# Antibody mutations at an arginine-rich site on an ArsR family regulator

Arginines, carboxylates and exposed hydrophobic side chains lie close together on this largely helical site of an ArsR family transcriptional regulator from Bacillota. An antibody Fv must cover the nonpolar surface while compensating the charged groups it takes out of water. All structures and binding outcomes here are computational predictions, not measurements.

Target: MDPEERELVRVYRALGDQTRLAMVRLLARREEMGCGELAEALDLTRPTLSYHTRILEESRLIDVRKEGAYRFYRLRRADVGRWAPAVLGTLKGDIES

Starting Fv: VH: QVQLQESGAELMKPGASVKLSCKTSGYSFNIGLMEWLKQRPGHGLEWVGEIIVRAGNAKYNEKFKGRATFTADTSSNMAYMQLSSLTTEDSAIYYCARVDLFQLLLMAYWGQGTSVTVSS VL: DIVMTQSPSSLSVSAGEKVTLSCKSSQSLLDDDAKQHYLAWYQQKPGQAPKLLIYGASTRASGVPDRFTGSGSGTDFTLTISSVQAEDLAVYYCQNDLSYPLTFGAGTKLELK

Structure prediction before any mutation:
Amino acid sequence: MDPEERELVRVYRALGDQTRLAMVRLLARREEMGCGELAEALDLTRPTLSYHTRILEESRLIDVRKEGAYRFYRLRRADVGRWAPAVLGTLKGDIES
Amino acid sequence: QVQLQESGAELMKPGASVKLSCKTSGYSFNIGLMEWLKQRPGHGLEWVGEIIVRAGNAKYNEKFKGRATFTADTSSNMAYMQLSSLTTEDSAIYYCARVDLFQLLLMAYWGQGTSVTVSS
Amino acid sequence: DIVMTQSPSSLSVSAGEKVTLSCKSSQSLLDDDAKQHYLAWYQQKPGQAPKLLIYGASTRASGVPDRFTGSGSGTDFTLTISSVQAEDLAVYYCQNDLSYPLTFGAGTKLELK
């Protein structure tokens, strides 16, 4: 598998989860969110949040900034736009209920 | 289904404070964002701001910052907007609207609106 | 703040006519990463809350009839109703959904003769 296709598969696997899609959508709107803030916005426990954010980070879809004991998450919009622009459009341009 | 029920009409005097409520019926109250909007008679819509309902974190339109305060009570599925230092320019219909993170980040669900009248 | 300008302010048409409503933004609503324009249209019938009609400039919300078409790009957007019906009597608002603060146009009131 050529390296670019491998990256695409990895991105699709990371985005193939309802919770991680919601995380991406929220981070696209709010730019940067703290760990506690993101967990509460999605009604997640801290271990569950860590599981999902690790997957997004390993897929290079989010950046993590550490400030002392606190973690802050930011969407890597350019990378999401490169591999899966419809996810960002779906976040803002798709309103099917 | 998500339904938003807003509080009843308010008659207020200049300088007073009003607290409006919005009750969500549905499974997603604890998740996502709630928007508050102002609509003056014969005018367009104006975004007052939004709150992450479970976390209580809010963003306000600068035009209302310092006067508008959003809160939420997840045990009762109630969101609130308090607006202080009322003037006749605050006479309007105020809407709550819900953003569903699992469907869209757009205001798909709206309350029926609360009329606030400020007169001396 | 992104200023949204709608025209005309009101318009009176006969049932079955085609109408075109204009919305202009003070800056581009294109998100280069999403490849979409973050522009929404709302319909507000008399005595009702606004209802989301179009998002992403051109995508119809669920349950919106095919006669409603959104189009445009950059700073210039159009809502077209191909054959106006009686239930389309409403005020139509466009909205900047690109950045805070979220901003709306002043609305176009559609009346039937």

Numbering is sequential along each chain. Antibody residues are marked heavy or light, and unmarked residues belong to the target. Each step is compared with the parent, the best design up to that point.

## 1. Light D33W

Light D33, in CDR-L1, packs against target R77 and forms a salt bridge with it. Tryptophan here is predicted to destabilize the complex severely. No reliable pose emerges, so lost charge and added bulk are only possible causes.

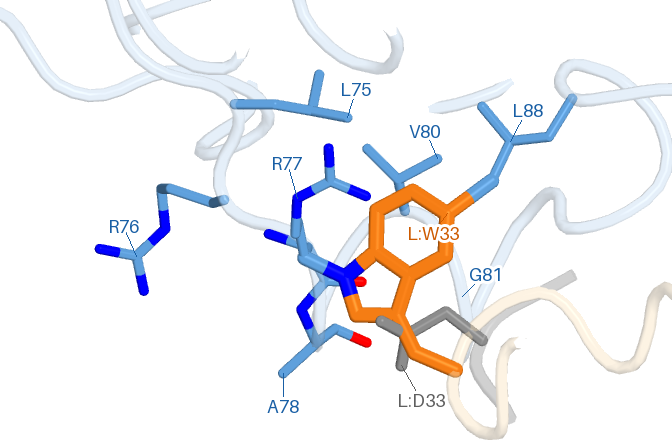
Light D33W near target R77 and A78, with the old side chain gray, the new one orange and target residues blue. Here and below, any dashes link polar atoms that lie close in one sampled model; the discussion ignores those that don't recur across predictions.

## 2. Light A34I and Q36S

In CDR-L1, light A34 touches L88 and light Q36 rests on G89. The double mutant is predicted to bind more tightly and becomes the parent. Light I34 spans V80, P85 and L88, while light S36 hydrogen-bonds to the T90 backbone. Fuller hydrophobic coverage, the new bond or both may outweigh the accompanying loss of the light D33 salt bridge.

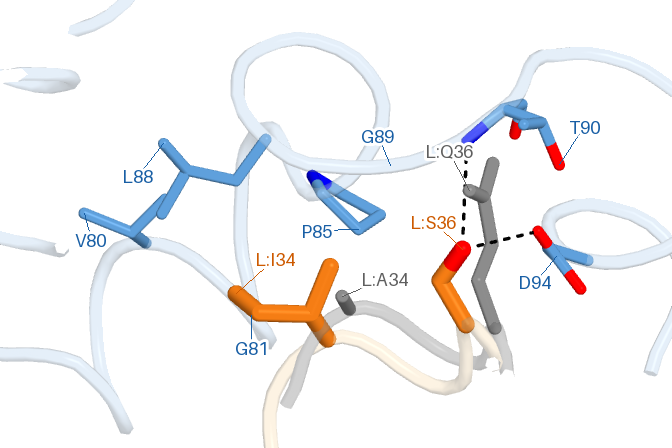
Light A34I and Q36S with target V80, P85, L88 and T90.

## 3. Light Y100R

Light Y100, in CDR-L3, hydrogen-bonds to R29 and packs against R29 and R30. Predicted binding is sharply reduced. The arginine still touches R29, but probably trades a favorable hydrogen bond for repulsion between positive charges.

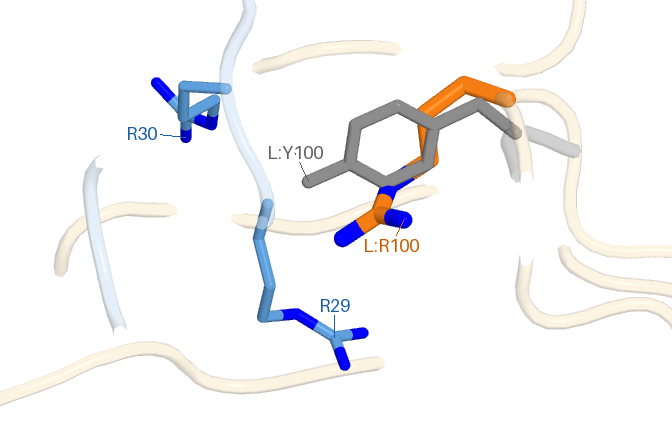
Light Y100R beside target R29 and R30.

## 4. Heavy R54H and N57K, light Y100R

In CDR-H2, heavy R54 contacts E40 and pairs with D43, and heavy N57 hydrogen-bonds to E37. Light Y100 lies against R29 and R30. Replacing all three is predicted to destabilize the complex greatly, and the pose is too uncertain to interpret. Light Y100R is damaging alone, so this says little about the heavy mutations.

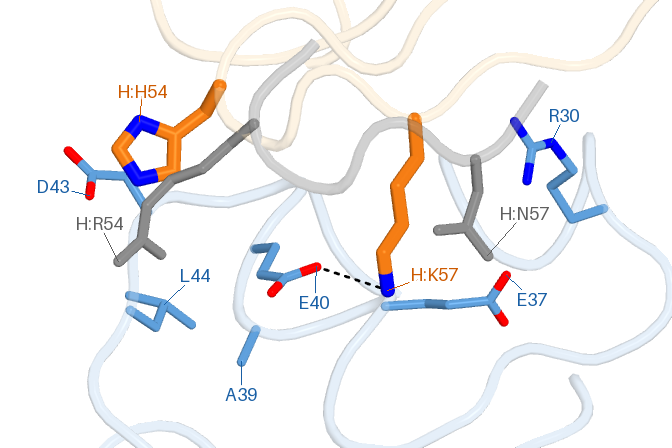
Heavy R54H and N57K near target R30, E37, E40 and D43.

## 5. Light D33Y

Light D33 now lies against R77 and A78. The tyrosine variant is predicted to bind more weakly. Both contacts persist, but neighboring light I34 loses V80. Together with the tryptophan result, this suggests that an acid suits the positive surroundings better than a large ring.

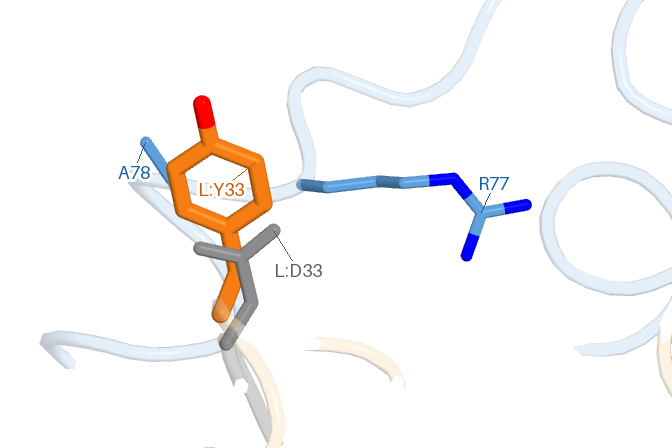
Light D33Y with target R77 and A78.

## 6. Light Y55F and Y100M

Framework residue light Y55 touches T90, and light Y100 hydrogen-bonds to R29. With both replaced, predicted binding is reduced. Light F55 only grazes G89 and L91, and light M100 scarcely reaches R29. Losing the tyrosine's bond to R29 would fit step 3, although either mutation could be responsible.

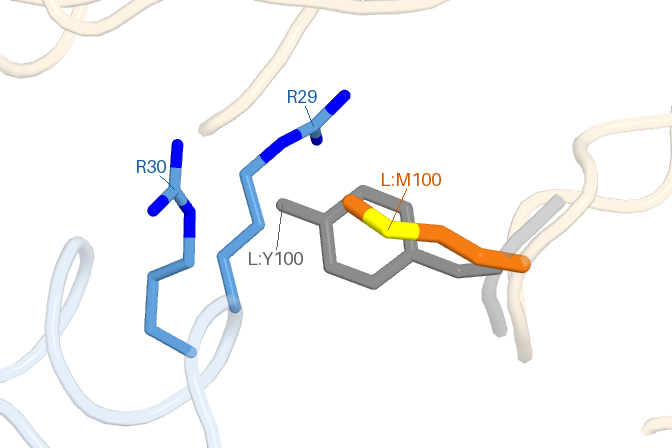
Light Y100M beside target R29 and R30.

## 7. Heavy I31V, light K35I

Heavy I31, in CDR-H1, packs against L42 and D43, while light K35 has no persistent contact. The pair is predicted to destabilize the complex. The shorter valine only brushes A41, L42 and D43, and light I35 stays unengaged. Thinner packing is a plausible cause, though an indirect effect on CDR-L1 remains possible.

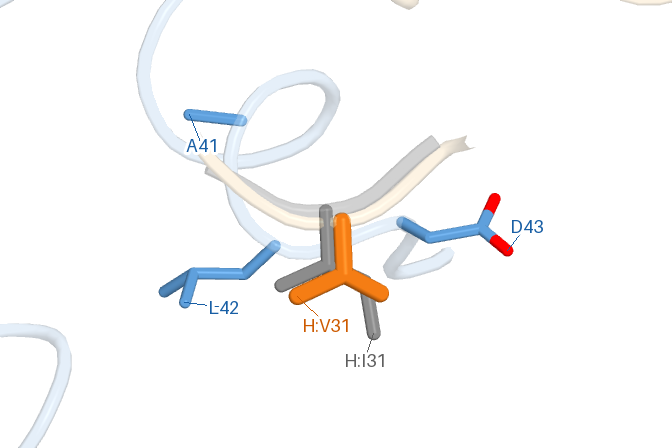
Heavy I31V near target A41, L42 and D43.

## 8. Heavy E35D and L105G, light Y38L

Heavy E35 forms a salt bridge with R29, heavy L105 in CDR-H3 lies along R25 and R29, and light Y38 hydrogen-bonds to the L88 backbone. Predicted binding is essentially unchanged, and the parent stays. Heavy D35 keeps the salt bridge, heavy G105 bonds to R29 through its backbone, and light L38 disengages. New contacts from heavy V99 and L101 may offset the losses.

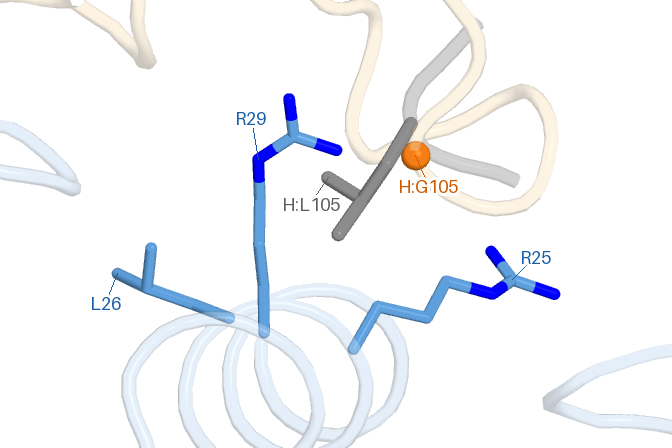
Heavy L105G with target R25, L26 and R29.

## 9. Heavy F102L, light S36Y

Heavy F102, in CDR-H3, covers Q18 and A22, and light S36 bonds to the T90 backbone. This variant is predicted to bind more weakly. Heavy L102 gives up A22 but gains a backbone bond to R25, while light Y36 exchanges the hydrogen bond for packing on L88 and T90. Heavy E50 also loses its salt bridge with R29, so the cost may extend beyond the mutated positions.

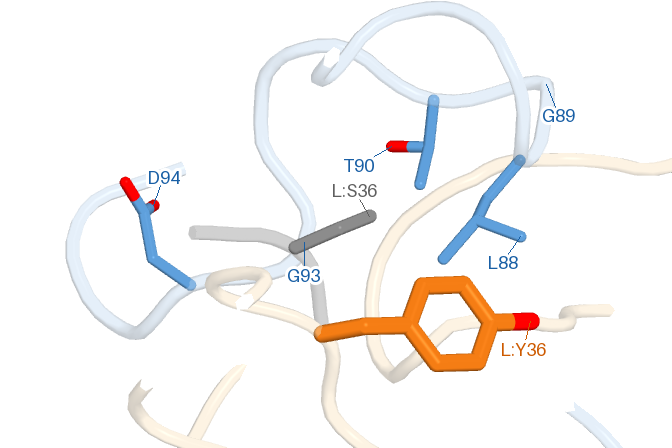
Light S36Y near target L88, G89 and T90.

## 10. Heavy A55T and L104F

Heavy A55, in CDR-H2, touches E40, and heavy L104, in CDR-H3, skims R25, V87 and L88. The mutations leave predicted binding about the same and are not kept. Heavy T55 contacts E37, E40 and A41, and heavy F104 settles against V87 and G89. These gains may be canceled as CDR-H1 loses contacts with A41 and D43.

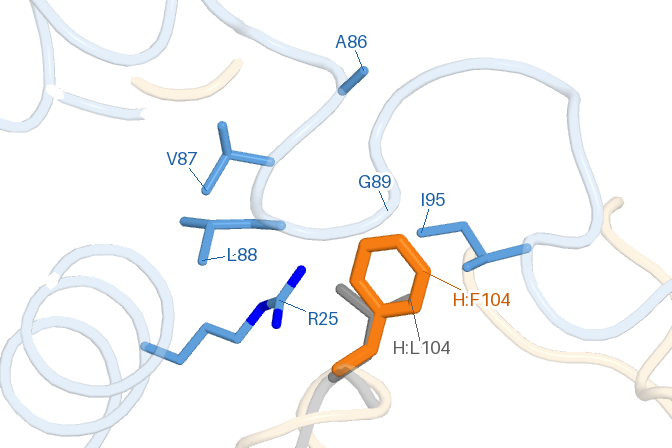
Heavy L104F near target R25, V87 and G89.

## 11. Heavy G32Y and I52F

Heavy G32, in CDR-H1, forms a backbone-to-backbone hydrogen bond with A41, and heavy I52, in CDR-H2, packs against R30, E37 and A41. Predicted binding is drastically reduced, with no dependable pose. Two added rings may crowd the approach to A41, but their effects cannot be separated.

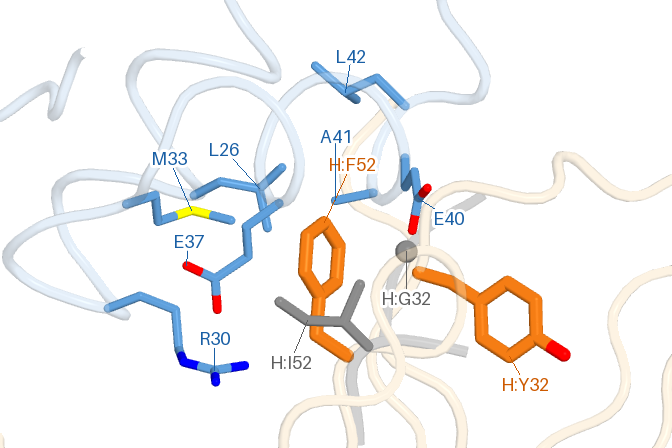
Heavy I52F and G32Y overlaid on the parent's pose, with target L26, R30, E37 and A41.

## 12. Light D97H

Light D97, in CDR-L3, forms a salt bridge with R29. Histidine leaves predicted binding effectively unchanged, so the parent is retained. The new side chain makes no lasting target contact. The bridge appears dispensable, perhaps because heavy E35 and E50 already compensate R29.

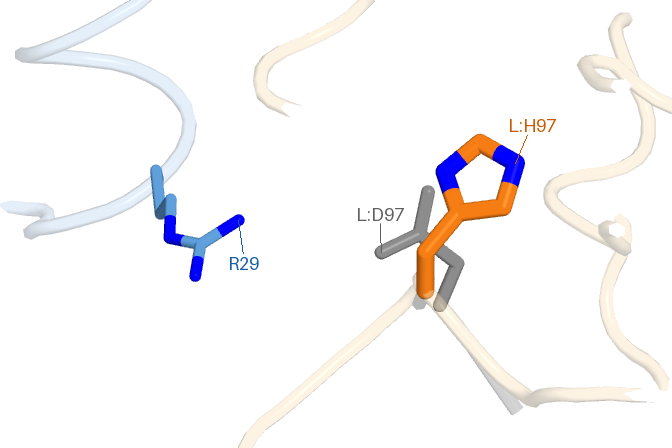
Light D97H and target R29.

## 13. Light I34F

Light I34 sits against V80, P85 and L88. Phenylalanine is predicted to destabilize the complex. The ring keeps these partners and adds R77 and G81, so lost coverage is not the explanation. Its bulk may strain CDR-L1, where light D33 leaves A78 and light S36 loses its bond to T90.

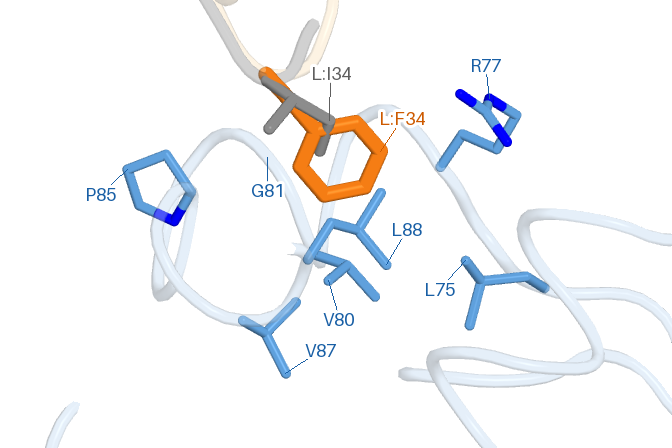
Light I34F with target R77, V80, G81, P85 and L88.

## 14. Heavy N57S

Heavy N57 touches and hydrogen-bonds to E37. With serine, predicted binding is improved, and this variant becomes the parent. Heavy S57 keeps the E37 bond and engages R30 through both backbone and side chain. The shorter residue probably lets CDR-H2 settle closer: heavy I52 reaches L26 and heavy R54 bonds to the E40 backbone, although CDR-H1 gives up some contacts.

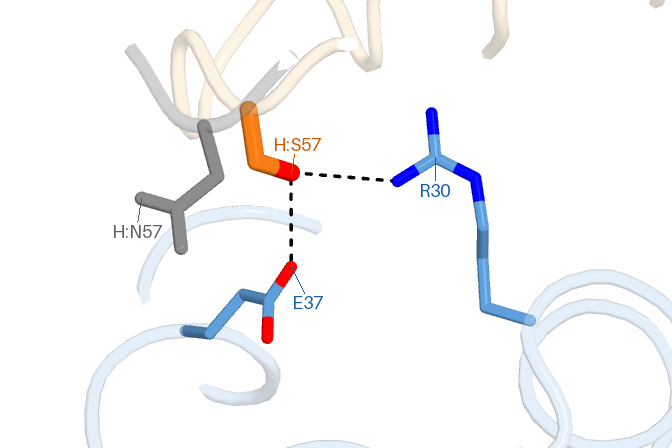
Heavy N57S with target R30 and E37.

## 15. Heavy E35D and R54Q, light Y55L

Heavy E35 pairs with R29, and heavy R54 pairs with D43 while contacting E40 and A41. Light Y55 has no persistent contact in this parent. The triple mutant is predicted to bind far more weakly. The pose shifts, heavy D35 keeps its salt bridge, light L55 grazes G89, and heavy Q54 offers D43 only a neutral hydrogen bond. Since heavy E35D was tolerated within step 8, the lost positive charge is the leading suspect, though it is not tested alone.

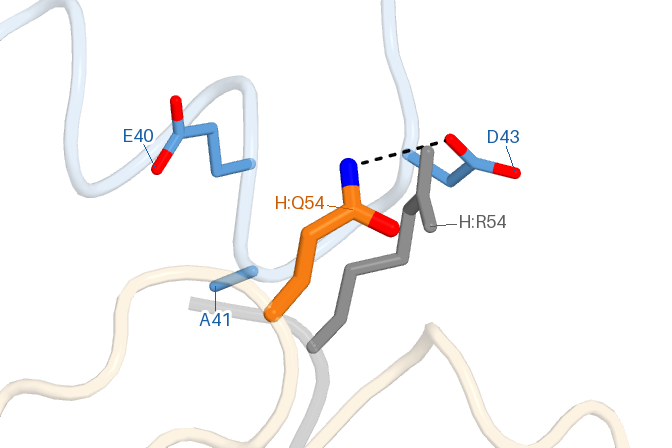
Heavy R54Q near target E40, A41 and D43.

## 16. Heavy I31F, L33F and I52L

In CDR-H1, heavy I31 contacts L42, and heavy L33 only skims L26, R29 and R30. Heavy I52 packs against L26, R30 and A41. Together the mutations are predicted to stabilize the complex, and they are kept. Heavy F31 covers L42 and D43, heavy F33 packs against L26, R29 and R30, and heavy L52 retains L26 and A41. The rings probably fill loosely packed space, but no single mutation can be credited.

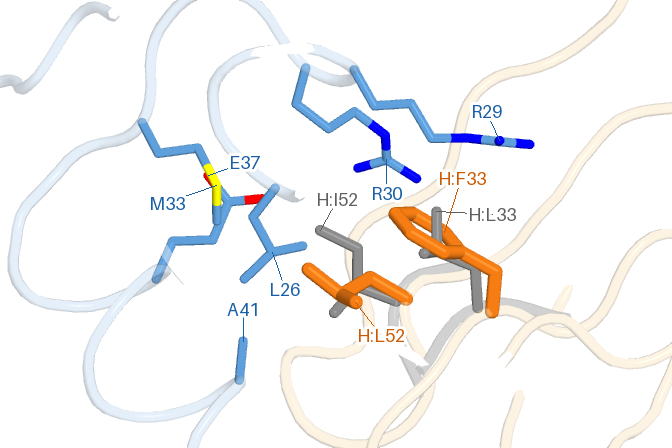
Heavy I52L and L33F with target L26, R29, R30 and A41.

## What the predictions favor

The best design combines light A34I and Q36S with heavy I31F, L33F, I52L and N57S. It has a confidently modelled interface and is predicted to bind far more tightly than the starting Fv.

Final Fv: VH: QVQLQESGAELMKPGASVKLSCKTSGYSFNFGFMEWLKQRPGHGLEWVGEILVRAGSAKYNEKFKGRATFTADTSSNMAYMQLSSLTTEDSAIYYCARVDLFQLLLMAYWGQGTSVTVSS VL: DIVMTQSPSSLSVSAGEKVTLSCKSSQSLLDDDIKSHYLAWYQQKPGQAPKLLIYGASTRASGVPDRFTGSGSGTDFTLTISSVQAEDLAVYYCQNDLSYPLTFGAGTKLELK

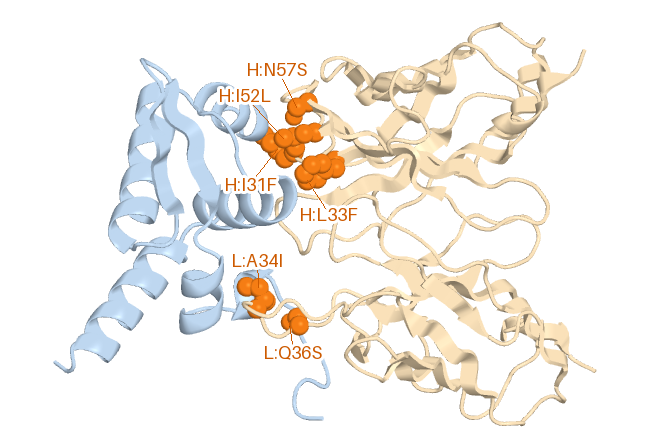
The final complex, with the target pale blue, the antibody pale orange and side chains that differ from the start as orange spheres.

The predictions favor surrounding target R29 and R30 with acids at heavy 35 and 50, a tyrosine at light 100 and a small hydroxyl side chain at heavy 57, which also reaches E37. Target E40 and D43 suit an arginine at heavy 54, while R77 suits acids at light 31 and 33.

Nonpolar coverage comes from phenylalanines at heavy 31 and 33 over L42 and L26, a leucine at heavy 52 against L26 and A41, and heavy F102 over A22. The patch around P85 and L88 prefers isoleucine to phenylalanine at light 34.

The models argue against positive charge at light 100, large rings at light 33 or 34, and paired aromatics at heavy 32 and 52. Added contacts alone do not ensure tighter predicted binding, because each side chain must also match the local charge and space.